Shaping a minibinder for the competence protein TfoX

The site considered here on TfoX, a bacterial competence protein, poses a problem of mixed chemistry. Aromatic rings and other oily side chains sit beside charged residues and exposed stretches of backbone. Covering the oily parts is generally favorable, but every polar group buried along with them gives up its water and needs a new partner. A 66-residue minibinder has to manage both jobs with one small fold.

The target sequence, which may be one domain of the protein, is: MRDTSFKEYLAEQLAELENLQFRYMFGGWGIYTDSIFFGIISGGKLYFKTHTHTRENYEREGMRPFRPSAKQMLKNYYEVPPNILENPRELAKWAREAARQPVEVDKKIISR

The starting binder is: SRREEREKLLRSIFYKGLGIAAENGFSNILIVYISPDGTGDFEKVNKVVVTLTTPKRIARFIILLN

Predicted starting complex, target first:
């Protein structure tokens, strides 16, 4: 609950997203859109899931991987840059990229 | 404290789940904290269900707590 006011601010900033849901994670929050996990609130900071092509955007802004403790780093979660956080349109764009499901090609679909 | 240690444990289950998801190609996670009275009060949580998914696969883990 220590991050409750920041969570409320983020709910406003992310209002464009469909079916936005915050789930309490004991010292922070997990964030979902349409039941897809994409973000973490911890220690007054917002982190988004990244993948190979989006991670570069975070690194260009000087962001680093999320470290929930001194001995743990989640290499695919990065802090959202402040200039993105403050801009609801850009924040929603980055959130949707974070929530994107991978495209999987099923070999059974490929014709013989 | 014991409260702090329990919070760390519950939080660590979530973060370990994210690590397992990354290592095994799962793109989504849902974690549910279950108490016998249905409130989800962390002092009463006795079961944690972690569900990892891709569009085509699901893996589910159940952690039992005292």
């Amino acid at each position: 609950m220590r991050d409750t006011s920041f969570k409320e601010y983020l709910a406003e900033q992310l209002a464009e997203l469909e079916n936005l849901q915050f789930r309490y994670m004991f010292g922070g929050w997990g964030i979902y859109t349409d039941s897809i996990f994409f973000g973490i609130i911890s220690g007054g900071k917002l982190y988004f899931k990244t993948h190979t092509h989006t991670r570069e955007n975070y690194e260009r802004e000087g962001m680093r991987p999320f470290r929930p403790s001194a001995k743990q780093m989640l290499k695919n979660y990065y802090e959202v840059p402040p200039n993105i956080l403050e801009n609801p349109r850009e924040l929603a764009k980055w959130a949707r990229e974070a929530a994107r499901q991978p495209v999987e090609v099923d070999k059974k679909i490929i014709s013989r | 404290s014991r409260r702090e240690e329990r919070e760390k444990l519950l939080r660590s289950i979530f973060y370990k789940g994210l690590g397992i998801a990354a290592e095994n190609g799962f793109s989504n996670i849902l974690i549910v904290y279950i108490s016998p009275d249905g409130t989800g009060d962390f002092e009463k949580v006795n079961k944690v269900v972690v569900t990892l998914t891709t569009p085509k696969r699901i893996a589910r883990f159940i952690i039992l707590l005292n």

Every structure and every verdict on binding here comes from computation, not experiment.

The binder starts out using mainly its first helix and first strand. From the helix, Leu10, Arg11 and Phe14 gather around the target loop carrying Met25 and Phe26, while Tyr15 and Leu18 cover a patch that includes target Phe37, Ile40 and Leu74. On the strand, binder residues 27, 28, 29 and 31 make hydrogen bonds to the target. Each mutant is compared with the working design, meaning the best binder so far, and all mutations are in the binder.

Computed against the starting design, Arg2Lys is flat for binding. Position 2 lies at the beginning of the first helix, where neither side chain keeps up any contact with the target. The swap also preserves the positive charge, so there seems little for TfoX to notice. Arg2 stays.

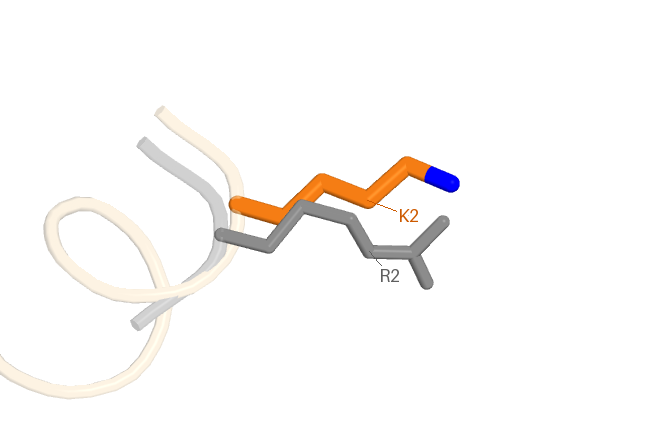
Arg2Lys, with the old side chain in gray and the new one in orange; target residues, blue in close-ups, are too distant to be drawn here. Only one of the repeated predictions is pictured each time, with dashes for its possible hydrogen bonds; the text follows the consensus of the predictions, so the two can differ.

For Leu18Tyr with Asn28Ile, the predicted call is much worse. Binder Leu18 normally nestles against target Phe37, Leu74 and Tyr77, and binder Asn28 hydrogen-bonds to the backbone of target Ser35 and Phe37. The mutant has no reliable placement on the target. Tyrosine may crowd the leucine's space, and isoleucine cannot replace an amide's hydrogen bonds, so either could be responsible. Neither is kept.

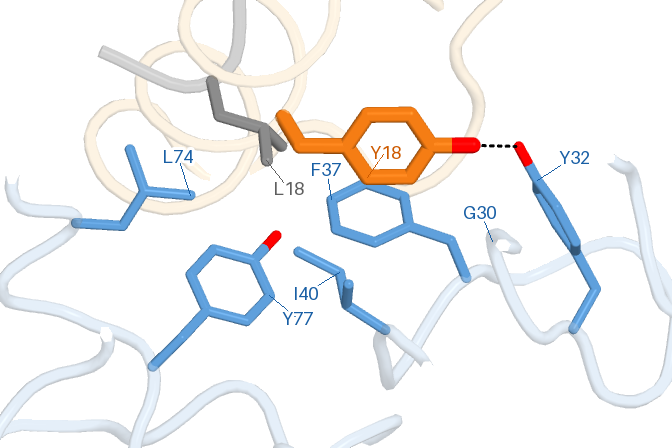
Leu18Tyr among target Gly30, Tyr32, Phe37, Ile40, Leu74 and Tyr77.

Introducing Phe14Val, Asn28Leu and Tyr33Ala sharply lowers the binder's predicted affinity. This removes two rings, Phe14 from target Met25 and Phe37, and the first strand's Tyr33 from target Met25 and Phe26. Leucine roughly matches Asn28 in size but lacks its polar tip. No convincing complex emerges, the three effects cannot be separated, and the starting design stands.

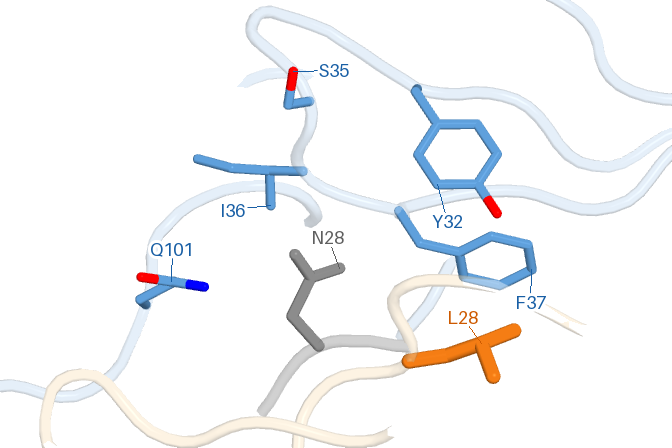
Asn28Leu beside target Tyr32, Ser35, Ile36, Phe37 and Gln101.

Computed against the working design, Leu18Ile is negative for binding. Isoleucine keeps this helix position's contacts with target Phe37, Leu74 and Tyr77 and even adds target Ile40, so the contacts do not explain the loss. One possibility is that isoleucine, which branches right next to the backbone, sits less comfortably in the helix. Leu18 remains.

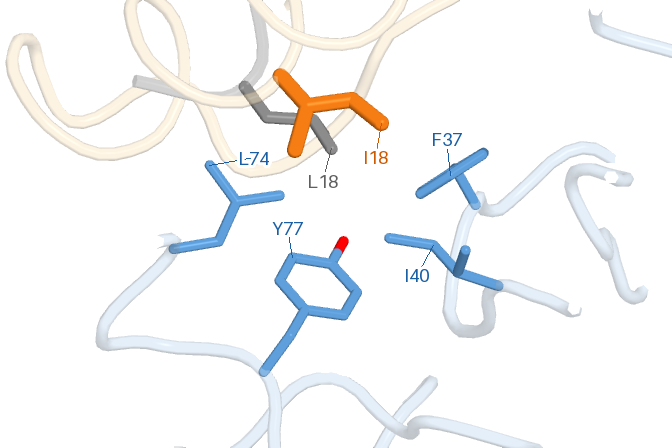
Leu18Ile with target Phe37, Ile40, Leu74 and Tyr77.

The predicted call on Gly40Leu is much better. Glycine in this binder loop has no lasting contact with the target, whereas leucine rests against the rings of target Tyr24 and Phe26. Elsewhere, binder Tyr15 gains a backbone hydrogen bond to target Gln72. The benefit may come from covering aromatic surface, from steadying a loop that glycine leaves flexible, or from both. This mutant becomes the working design.

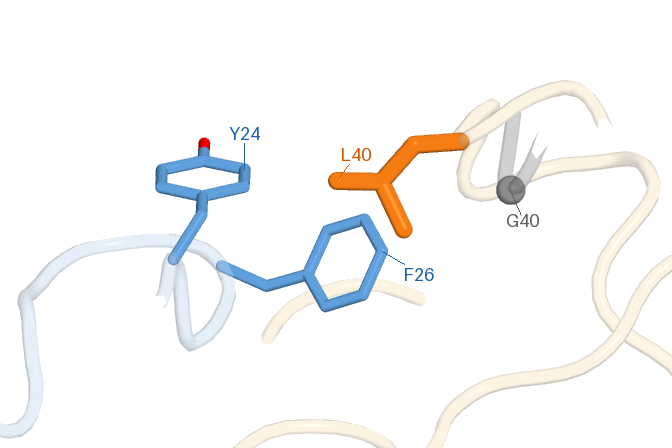
Gly40Leu next to target Tyr24 and Phe26.

Introducing Leu10Met and Lys16Arg into the first helix greatly lowers predicted affinity. Methionine still meets target Phe26, and arginine, like the lysine before it, only grazes target Gln72. However, binder Arg11 loses its hydrogen bond to the backbone of target Phe26. The longer methionine might shift how the helix sits against that loop, though the pair does not isolate it. Both are dropped.

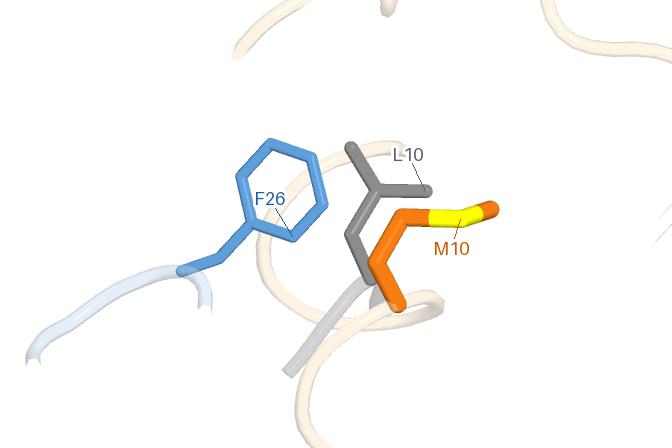
Leu10Met beside target Phe26.

In the computed comparison, Asn28Tyr with Leu40Tyr is strongly negative for binding. No dependable bound structure is found. A bulky ring probably cannot reproduce the short reach of binder Asn28 to the target backbone, and the second tyrosine may also upset the fit of binder position 40 against target Tyr24 and Phe26. The working design is unchanged.

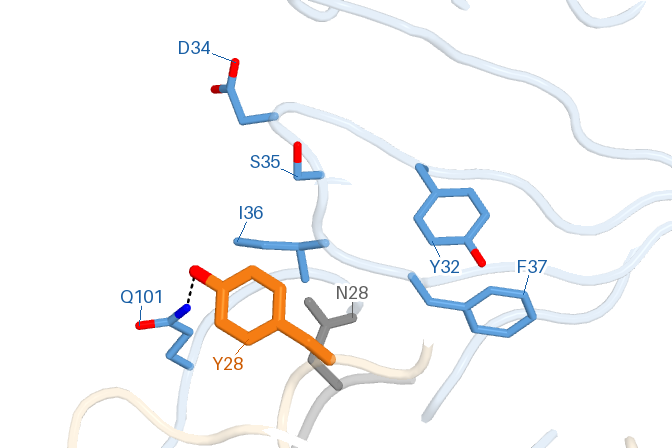
Asn28Tyr with target Tyr32, Asp34, Ser35, Ile36, Phe37 and Gln101.

For Phe14Val alone, the predicted call is much worse. Phenylalanine spans target Met25 and Phe37, while valine reaches only Met25. Binder Arg11 also loses its hydrogen bond to target Phe26, and binder Tyr15 leaves target Ile40. A new contact between binder Phe42 and target Tyr24 does not make up the difference. The large ring appears to help seat this whole stretch of helix, and it is retained.

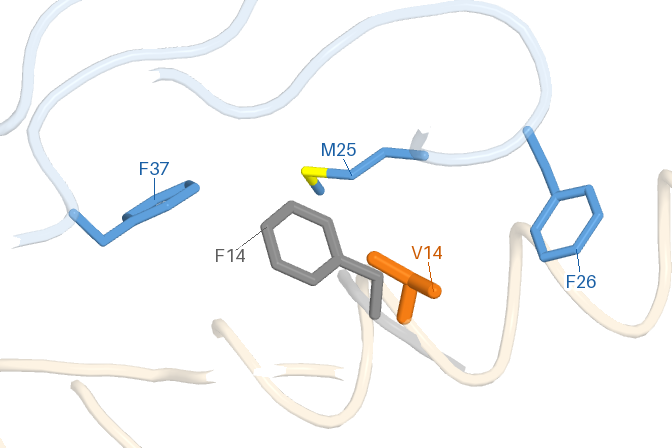
Phe14Val near target Met25, Phe26 and Phe37.

Introducing Phe14Leu and Phe42Tyr lowers predicted affinity by a wide margin. Leucine touches target Met25 and Phe26 but misses Phe37, while tyrosine in the binder loop keeps target Phe26 and adds Tyr24. Binder Ser12 and Tyr33 gain hydrogen bonds, but binder Tyr15 loses its bond to target Gln72, and binder Leu30 parts from target Arg23. Both replacements for Phe14 give up target Phe37, which suggests that this contact matters, although Phe42Tyr may share the blame. Neither mutation goes forward.

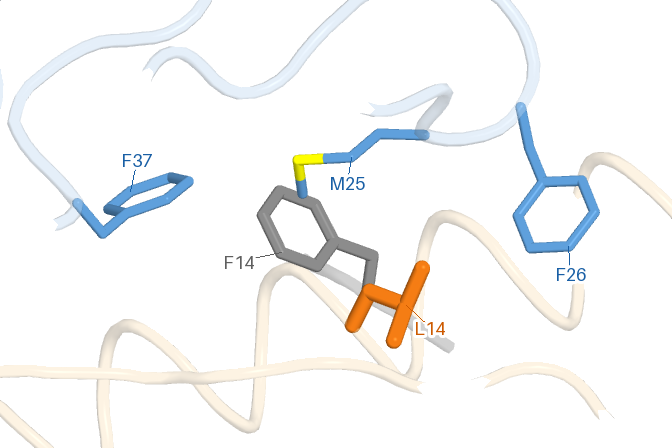
Phe14Leu near target Met25, Phe26 and Phe37.

Computed together, the strand mutations Leu30His, Ile31Val and Val32Asp are negative for binding. Aspartate turns a glancing contact with target Arg23 into a salt bridge, and Val31 preserves the backbone hydrogen bond to that residue. Histidine, though, only brushes target Arg23 and Tyr32, where leucine lay against the arginine. A salt bridge competing with water may be too little to repay the lost packing. All three are set aside.

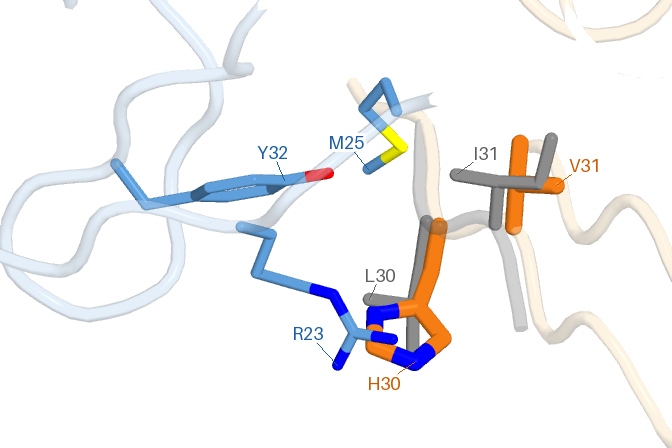
Leu30His and Ile31Val with target Arg23, Met25 and Tyr32.

For Ala22Glu with Val32Glu, the predicted call is better. On the helix, Ala22 scarcely reaches target Asn76, but glutamate lies along target Leu74, Lys75 and Asn76 and hydrogen-bonds to the backbone of the last two. A carboxylate is a natural partner for a loop's exposed NH groups. Binder Glu32, like valine, only skims target Arg23. Meanwhile binder Glu7 picks up target Phe26, and binder Tyr15 releases target Leu74. The contacts point toward Glu22, but neither mutation is tested alone, and both join the working design.

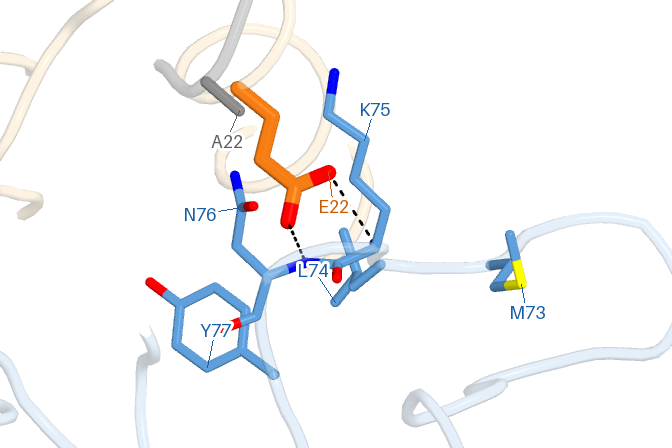
Ala22Glu alongside target Met73, Leu74, Lys75, Asn76 and Tyr77.

Introducing Ile29Val and Leu40Tyr lowers predicted affinity. Valine keeps the strand's backbone hydrogen bond to target Tyr32 but, one carbon smaller, no longer reaches target Phe37. Tyrosine meets target Phe26 as leucine does. Binder Leu18 loses target Tyr77, although binder Arg11 and Leu30 gain contacts with target Gly27 and Tyr32, respectively. Thinner packing around Phe37 is a plausible cause, without clearing the tyrosine. The binder keeps Ile29 and Leu40.

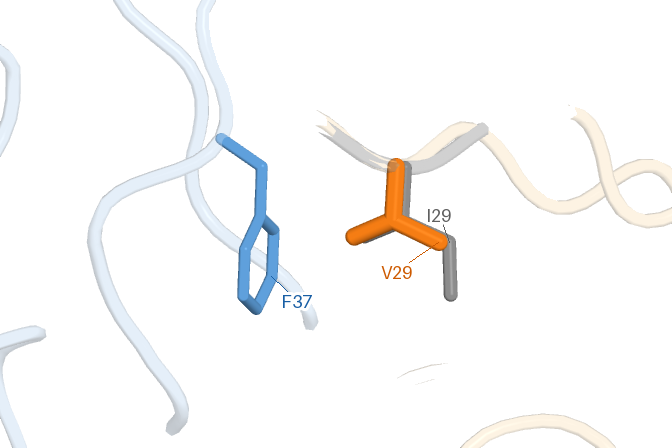
Ile29Val beside target Phe37.

Computed against the working design, the combination of Asn28Phe, Ile31Tyr and Thr54His is strongly negative for binding. Beforehand, binder Ile31 touches target Met25, and Thr54 on the second strand lies just within reach of target Glu104. Afterward, the binder cannot be placed with confidence. Every mutant that replaces Asn28 shares this fate, which suggests its hydrogen bonds are important, though each carries other mutations too. None of the three is adopted.

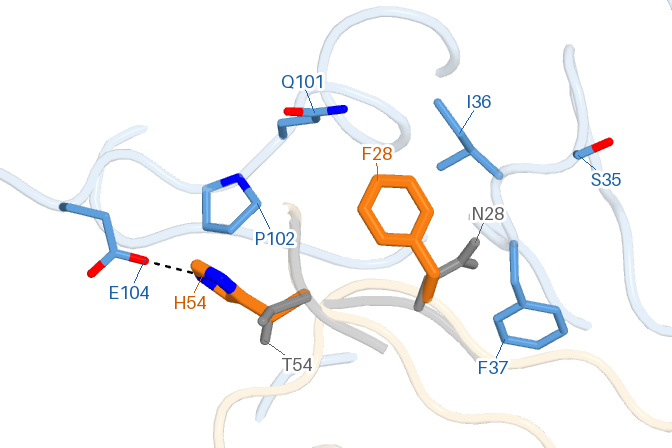
Asn28Phe and Thr54His with target Ser35, Ile36, Phe37, Gln101, Pro102 and Glu104.

The predicted call on Gly19Glu with Thr54Ser is worse. Glycine on the helix hardly meets target Gln72 and Leu74, while glutamate contacts both and hydrogen-bonds to Gln72. Serine gives up the faint contact with target Glu104, and binder Glu7 slips off target Phe26. The contacts offer no clear explanation, though placing a charge against a leucine could cost more than the new bond returns. The pair is not kept.

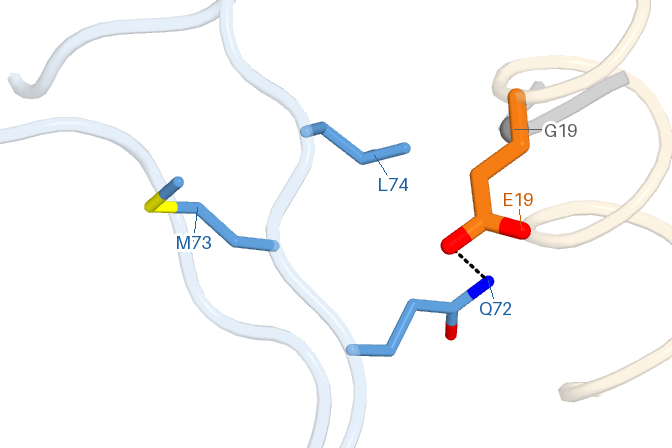
Gly19Glu next to target Gln72, Met73 and Leu74.

Introducing Leu10Ala steeply lowers predicted affinity. Alanine still touches target Phe26 but has much less surface to offer it. Binder Leu40 also loses that ring, while binder Phe42 gains target Tyr24. Taken with the methionine mutant, this suggests that leucine's size and shape both suit the position. Leu10 stays.

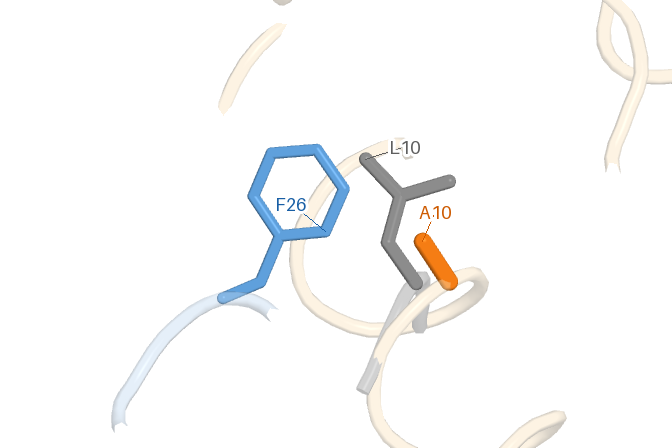
Leu10Ala beside target Phe26.

Computed as a group, Ile31Val, Phe42Pro and Thr54Ser are positive for binding. The local contacts do not show why. Valine loses isoleucine's contact with target Met25 and the backbone hydrogen bond to target Arg23, proline takes over the contact with target Phe26, and serine has no steady partner. Elsewhere, binder Ser27 gains a backbone hydrogen bond to target Gln101, and binder Pro55 settles against target Pro102. Proline may stiffen its loop and subtly reseat the binder, but no mutation can be credited alone. All three enter the working design, including two that appeared earlier in losing combinations.

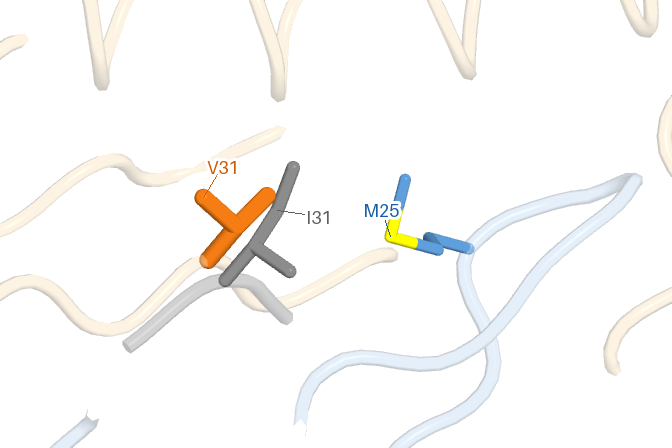
Ile31Val near target Met25.

For Leu40Lys, the predicted call is no real difference. Leucine lies against target Tyr24 and Phe26, whereas lysine only brushes Phe26, and binder Arg11 gains a contact with target Gly27. Close packing at this loop position therefore looks dispensable, at least with Pro42 nearby. Part of the earlier gain may have come simply from replacing glycine. Leu40 is retained.

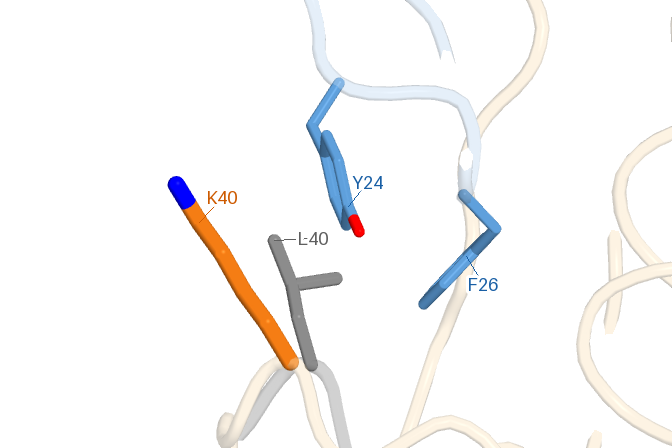
Leu40Lys next to target Tyr24 and Phe26.

Introducing Pro55Arg and Leu64Lys leaves predicted affinity about where it was. Arginine loosens the loop's contacts with target Pro102 and Glu104, and binder Ser27 loses its backbone hydrogen bond to target Gln101. Position 64, on the third strand, has no steady target contact either way. This edge of the interface seems forgiving, which cautions against leaning on those contacts to explain the previous gain. Neither mutation is carried forward.

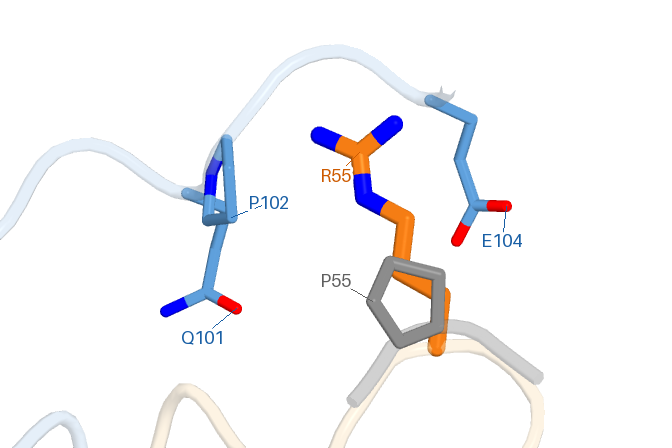
Pro55Arg with target Gln101, Pro102 and Glu104.

The best design of the series carries Ala22Glu, Ile31Val, Val32Glu, Gly40Leu, Phe42Pro and Thr54Ser. It is predicted to bind far better than the start, and its interface is modelled with confidence.

Its sequence is: SRREEREKLLRSIFYKGLGIAEENGFSNILVEYISPDGTLDPEKVNKVVVTLTSPKRIARFIILLN

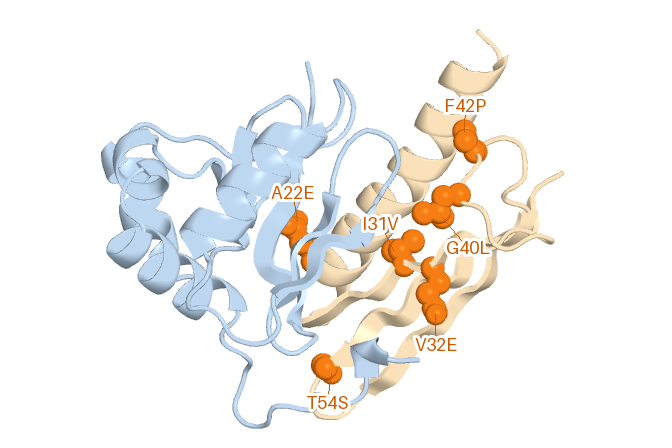
The whole final complex, with the target in pale blue, the binder in pale orange and the side chains that differ from the start as orange spheres.

The predictions favor a binder that fits well-shaped nonpolar side chains around target Met25, Phe26 and Phe37. On the binder's helix, that means leucine at 10, phenylalanine at 14 and leucine at 18, each supported by a single mutation. Binder Tyr15, Ile29 and Tyr33 extend the packing. In the binder's loop, leucine at 40 is much preferred to glycine, although lysine serves about as well in the final design, and proline is accommodated at 42.

The favored polar side chains are those that reach the target's backbone: binder Arg11 to target Phe26, binder Asn28 to target Ser35 and Phe37, and binder Glu22 to target Lys75 and Asn76. Binder positions 2, 55 and 64 tolerate the changes tried. The predictions argue against shrinking binder residues 10 or 14, putting isoleucine at 18 and, on the evidence of combined mutations, trading Asn28 for an oily or aromatic residue. They also give little reason to chase a new salt bridge or hydrogen bond at the expense of packing that already fits.